Side-chain recognition between a minibinder and a Nonomuraea protein

A site that mixes exposed backbone, nonpolar patches and charges of both signs poses a compound problem: a partner must satisfy polar groups as it displaces their water, while also matching the shape of the surface. Here the site belongs to a septum formation-related domain-containing protein from Nonomuraea, and the partner is a 63-residue minibinder. All structures and binding outcomes below are computed, not measured.

The target, possibly one domain of the protein: MIRSSFAALWVLLSLAGCAGQSALPGSSTRAEPTSAAAPQTPSQQSAIPGSQQFHAAELRPGDCVEPLPQTFMVTVVPCDVPHSAEFATTYVLPEGPWPGADMNRLMENGCLPRMRIKESERDAVGLWGLGPAEDDWPRYRTVYCLAVPPDGRKTTGRVVK

The starting binder: LITVLAATQDQSYIVASKDGKIFFKDEDGLHTFESLEELKKSPLYEKVKRYLDENGVDVEELQ

Initially, binder Ile2 and Val4 form backbone hydrogen bonds with target Leu127, laying the binder's first strand against a target strand. Each round mutates the running best and is judged against it.

Round 1. Assuming the binder acquires p.Lys25Tyr, the complex is predicted to be far less stable. Lys25, in the binder's third strand, hydrogen-bonds to the backbone of target Asp151. A rigid phenol may be a poor substitute for that flexible amine, but the variant cannot be placed reliably on the target. Lysine stays.

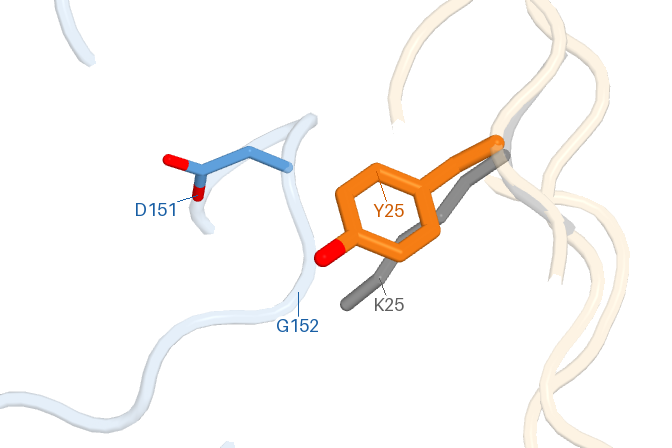
Mutation p.Lys25Tyr overlaid on the earlier pose, with the old side chain gray, the new one orange, and target Asp151 and Gly152 blue. Only one of the repeated predictions is pictured each time, with dashes for its possible hydrogen bonds; the text follows the consensus of the predictions, so the two can differ.

Round 2. As a result of p.Leu1Phe, predicted affinity decreases sharply. The binder's terminal leucine rests against target Leu112 and Val125. A flat ring may fit this aliphatic patch badly, although no dependable structure emerges to confirm it. Leucine stays.

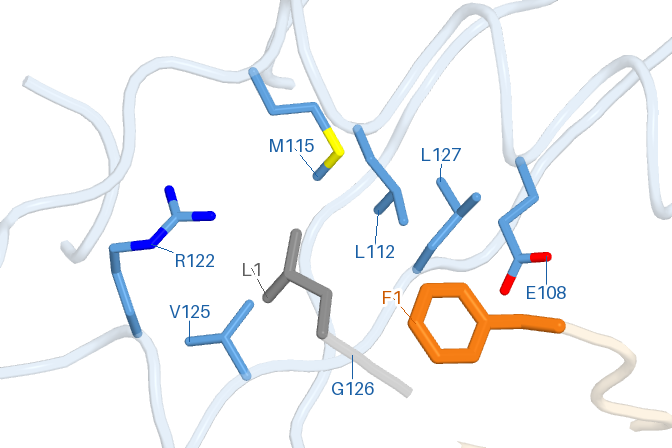
Mutation p.Leu1Phe overlaid on the earlier pose, near target Leu112, Met115 and Val125.

Round 3. Predicted affinity class for p.Val57His: severely compromised. Binder loop residue Val57 only grazes target Asn104, and the histidine variant has no trustworthy bound arrangement. So marginal a contact does not explain the loss. Valine stays.

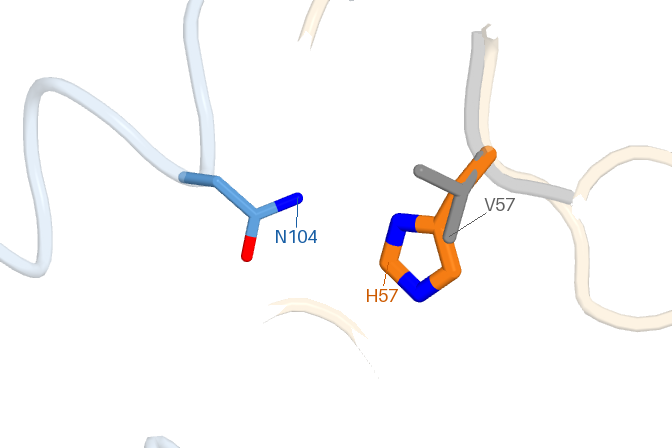
Mutation p.Val57His overlaid on the earlier pose, near target Asn104.

Round 4. Assuming the binder acquires p.Ser17Arg and p.Tyr51Phe, the modelled complex is far more stable, and both enter the running best. Ser17, in the binder's second strand, has no lasting target contact, whereas the longer arginine forms a salt bridge with target Glu108, despite the positive charge of target Arg105 nearby. Binder Gln9 also gains contact with target Gln70. Position 51, in the binder's second helix, makes no steady contact with either ring. The bridge is a plausible cause, but this round cannot separate the two mutations.

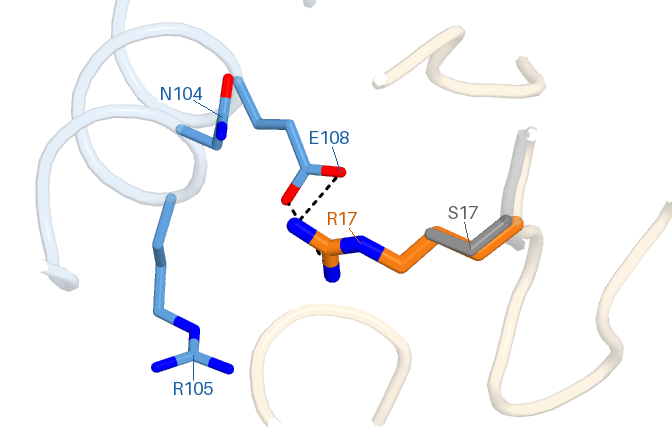
Mutation p.Ser17Arg with target Asn104, Arg105 and Glu108.

Round 5. As a result of p.Leu1Met, computed affinity increases, and the mutation is carried forward. Methionine keeps leucine's contacts with target Leu112 and Val125 and adds Met115 and Gly126. Its flexible, unbranched chain probably follows this surface better than either branched leucine or rigid phenylalanine.

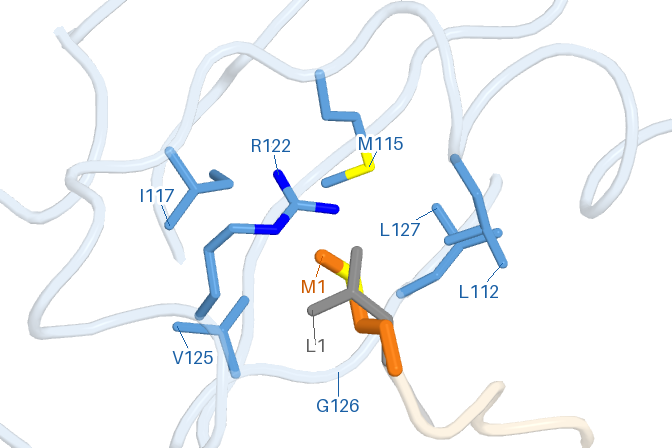
Mutation p.Leu1Met with target Leu112, Met115, Val125 and Gly126.

Round 6. Predicted affinity class for p.Ile14Phe: compromised. Both side chains lie against target Asp151 from the binder's second strand. With the ring, however, binder Lys25 and Gln63 lose their hydrogen bonds to target Asp151 and Arg105, respectively, and binder Arg17 no longer lies close to Arg105. The added bulk may shift how the binder sits. Isoleucine stays.

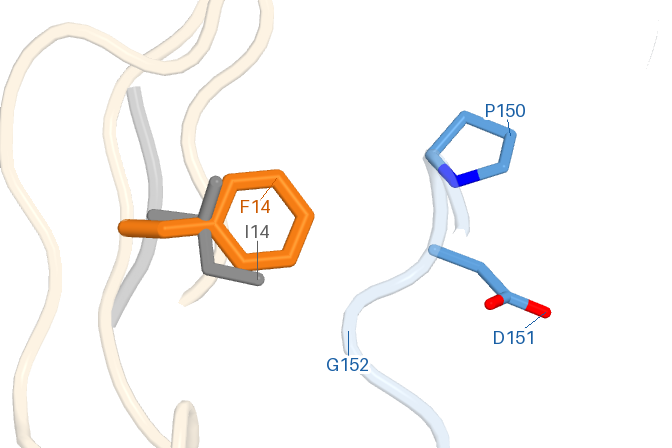
Mutation p.Ile14Phe with target Pro150, Asp151 and Gly152.

Round 7. With p.Ala7Leu in the binder's first strand, the complex is expected to be about as stable as before. Leucine keeps the contact with target Trp128 and reaches Leu68, but the backbone hydrogen bond to Gln70 disappears. Contacts elsewhere are likewise both gained and lost, suggesting an even exchange. Alanine stays.

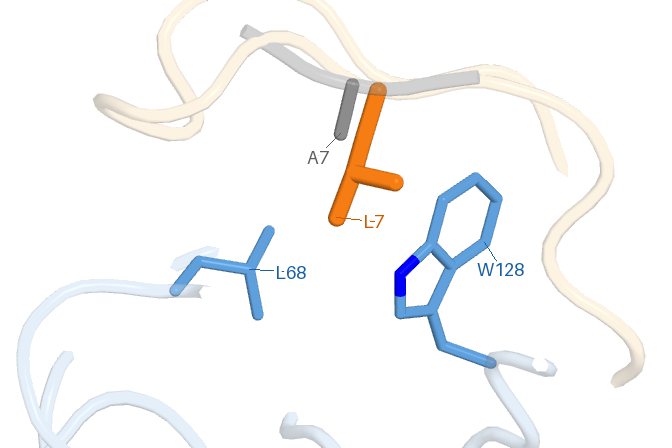
Mutation p.Ala7Leu with target Leu68 and Trp128.

Round 8. As a result of p.Arg17Glu, predicted affinity decreases. The salt bridge with target Glu108 gives way to two neighboring negative charges, which presumably repel. Binder Thr3 also stops packing against Glu108, and binder Gln63 loses its backbone hydrogen bond to target Arg105. Arginine stays.

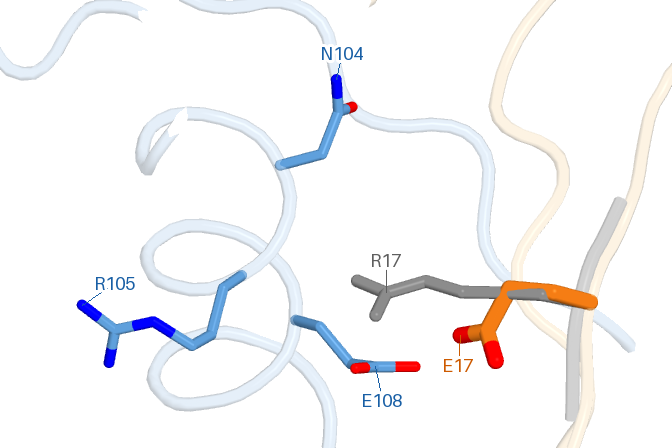
Mutation p.Arg17Glu with target Asn104, Arg105 and Glu108.

Round 9. Modelled affinity class for p.Gly56Met: essentially unaltered. This binder loop glycine brushes the target's own Met1, and its replacement brushes target Met1 and Ser5. Such glancing contacts probably bury too little surface to matter. Glycine stays.

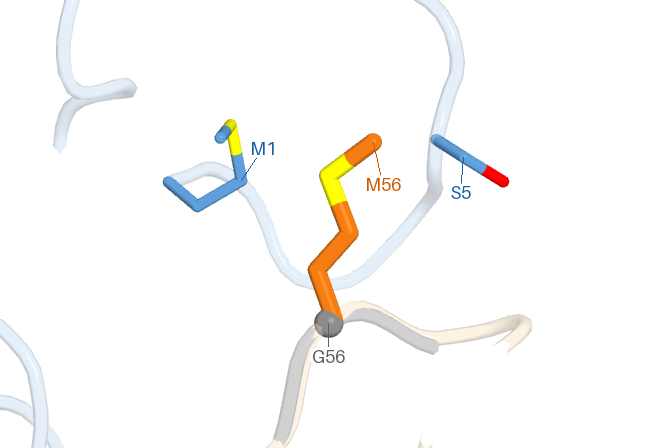
Mutation p.Gly56Met with target Met1 and Ser5.

Round 10. Assuming the binder acquires p.Gln9Glu, the predicted stability of the complex is much the same. Amide and carboxylate have similar shapes, and either side chain at this loop position lies against target Pro67 and Gln70. The contact seems indifferent to the added charge. Glutamine stays.

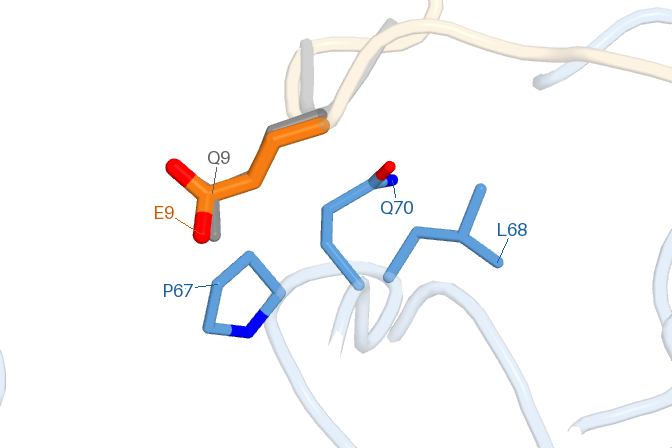
Mutation p.Gln9Glu with target Pro67, Leu68 and Gln70.

Round 11. As a result of p.Arg17Leu, computed affinity falls steeply. Leucine cannot bridge to target Glu108 and finds no other steady partner, while binder Thr3 and Gln63 lose the same contacts as in round 8. This supports a contribution from arginine itself, which stays. Charge alone, however, does not explain why neutral leucine costs more than glutamate.

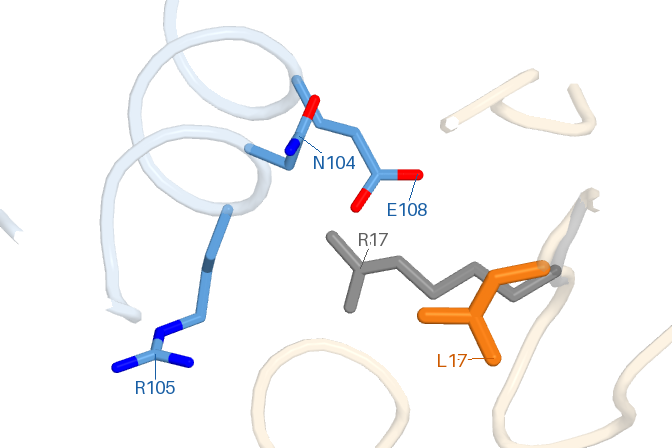
Mutation p.Arg17Leu with target Asn104, Arg105 and Glu108.

Round 12. Predicted affinity class for p.Val4Ile: improved, and the mutation joins the running best. This first-strand position retains its backbone hydrogen bond to target Leu127 and its contact with Trp128, and now also packs against Leu127, Val148 and Pro150. One extra carbon appears to fill nonpolar space, outweighing the lost contact between binder Ile14 and target Asp151.

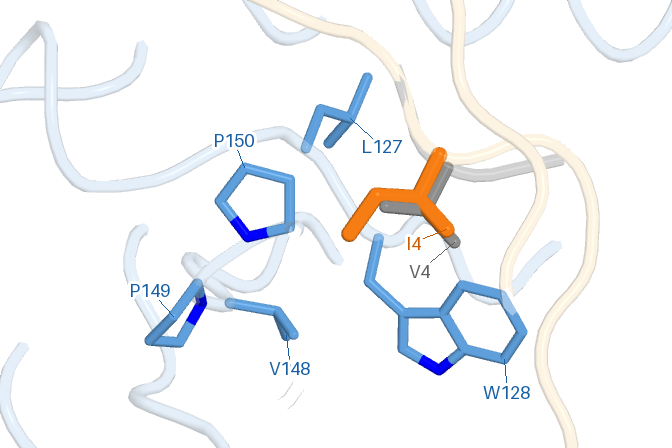
Mutation p.Val4Ile with target Leu127, Trp128, Val148 and Pro150.

Round 13. Assuming the binder acquires p.Ile2Pro, the modelled complex is more stable, and proline is carried forward. This position in the binder's opening loop keeps its backbone hydrogen bond with target Leu127 and its contact with Pro150, and adds Gly126. Binder Gln9 gains a hydrogen bond to the backbone of target Leu68, and binder Ile14 meets Pro150, while binder Lys25 trades its hydrogen bond to target Asp151 for packing. A more compact residue may let the binder settle better.

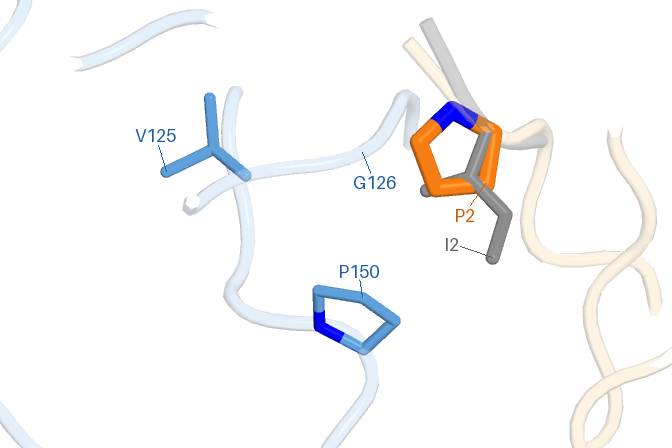
Mutation p.Ile2Pro with target Val125, Gly126 and Pro150.

Round 14. After p.Leu30Val, predicted affinity holds. Either side chain touches target Asp151 from the binder's fourth strand, so leucine's extra length seems dispensable. Binder Lys25 regains its hydrogen bond to the Asp151 backbone but loses contact with target Gly152. Leucine stays.

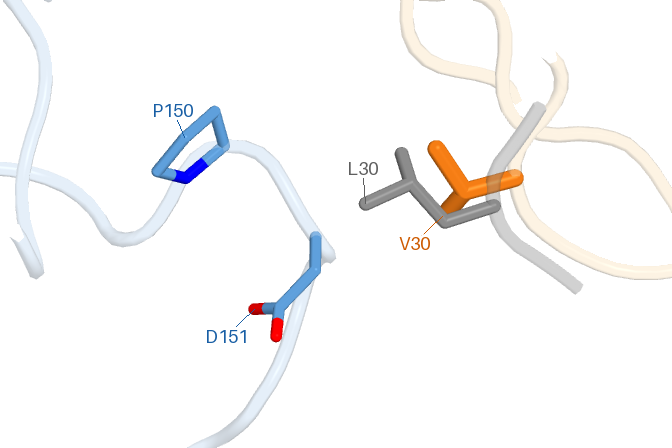
Mutation p.Leu30Val with target Pro150 and Asp151.

Round 15. Computed affinity class for p.Arg17Asp: severely compromised. Aspartate removes the positive partner of target Glu108, and its short chain may have less freedom than glutamate's to avoid repulsion. That remains conjecture, because the variant's placement is uncertain. Arginine stays.

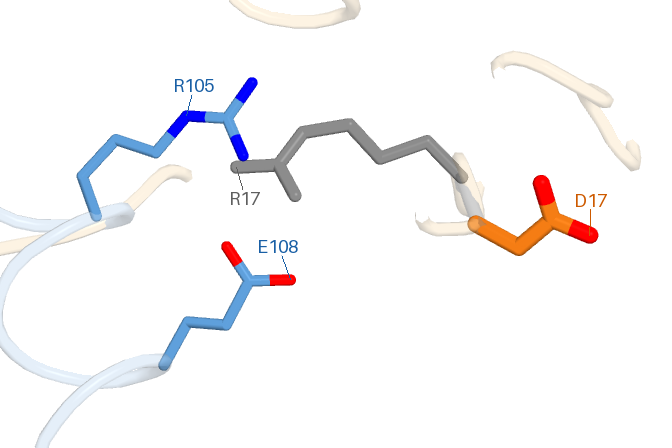
Mutation p.Arg17Asp overlaid on the earlier pose, near target Arg105 and Glu108.

Round 16. Assuming the binder acquires p.Pro2Val, the complex is predicted to be about equally stable. Valine preserves the backbone bond with target Leu127 and the packing against Pro150, though not Gly126. The backbone of binder Leu5 gains a hydrogen bond to target Arg3, while binder Leu30 leaves target Asp151. Compactness thus seems a likelier explanation for round 13 than proline's ring. Proline stays.

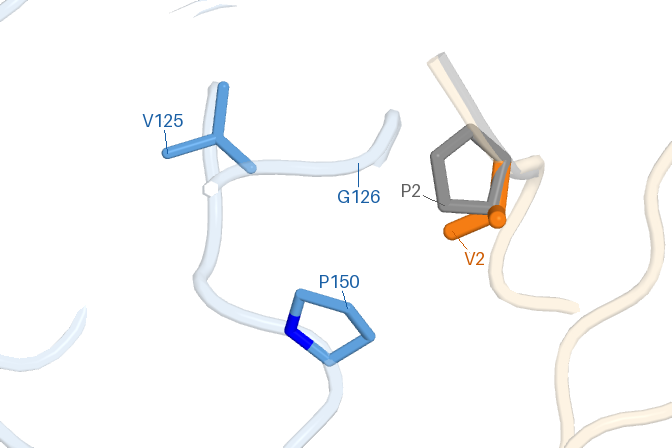
Mutation p.Pro2Val with target Val125, Gly126 and Pro150.

Round 17. Following p.Val57Ala, modelled affinity holds. Alanine, like valine, only skims target Asn104. Binder Lys25 and Leu30 lose packing around target Asp151, while Lys25 recovers its hydrogen bond there. Set beside histidine, this suggests that the loop accepts a smaller side chain more readily than a larger, polar one. Valine stays.

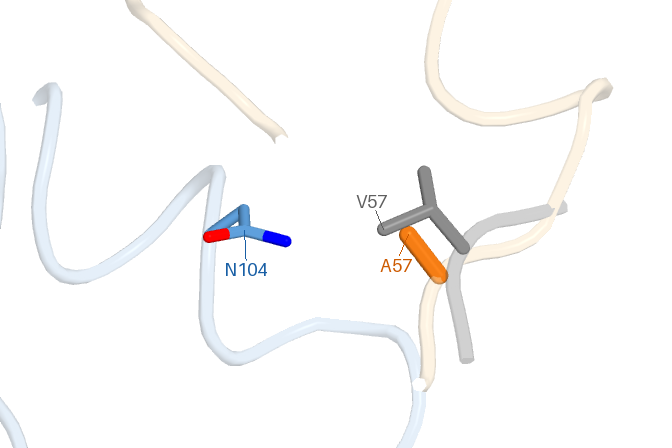
Mutation p.Val57Ala with target Asn104.

The overall best is the design from round 13, which is predicted to bind far better than the start. It carries p.Leu1Met, p.Ile2Pro, p.Val4Ile, p.Ser17Arg and p.Tyr51Phe, the last of which is never tested alone.

Its sequence: MPTILAATQDQSYIVARKDGKIFFKDEDGLHTFESLEELKKSPLYEKVKRFLDENGVDVEELQ

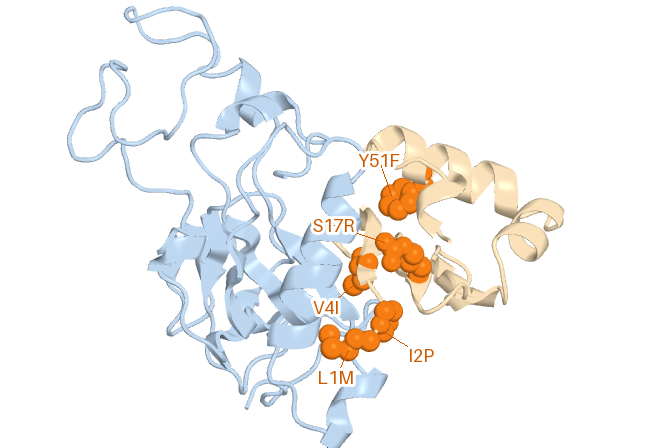
The whole final complex, with the target pale blue, the binder pale orange, and side chains that differ from the start as orange spheres.

For this target, the predictions favor a binder that pairs its backbone with target Leu127 and surrounds that pairing with closely fitted nonpolar side chains. Binder position 1 prefers flexible methionine against target Leu112, Met115 and Val125. Position 2 suits a compact proline or valine, and position 4 an isoleucine reaching target Leu127, Trp128, Val148 and Pro150. The predictions also favor a long, positive arginine at binder position 17, opposite target Glu108, and keeping lysine at 25 beside target Asp151, although its hydrogen bond there appears dispensable.

They disfavor the aromatic replacements tried at binder positions 1, 14 and 25, histidine at 57, and an acid or leucine at 17. The changes tried at 7, 9, 30 and 56, like alanine at 57, make little predicted difference.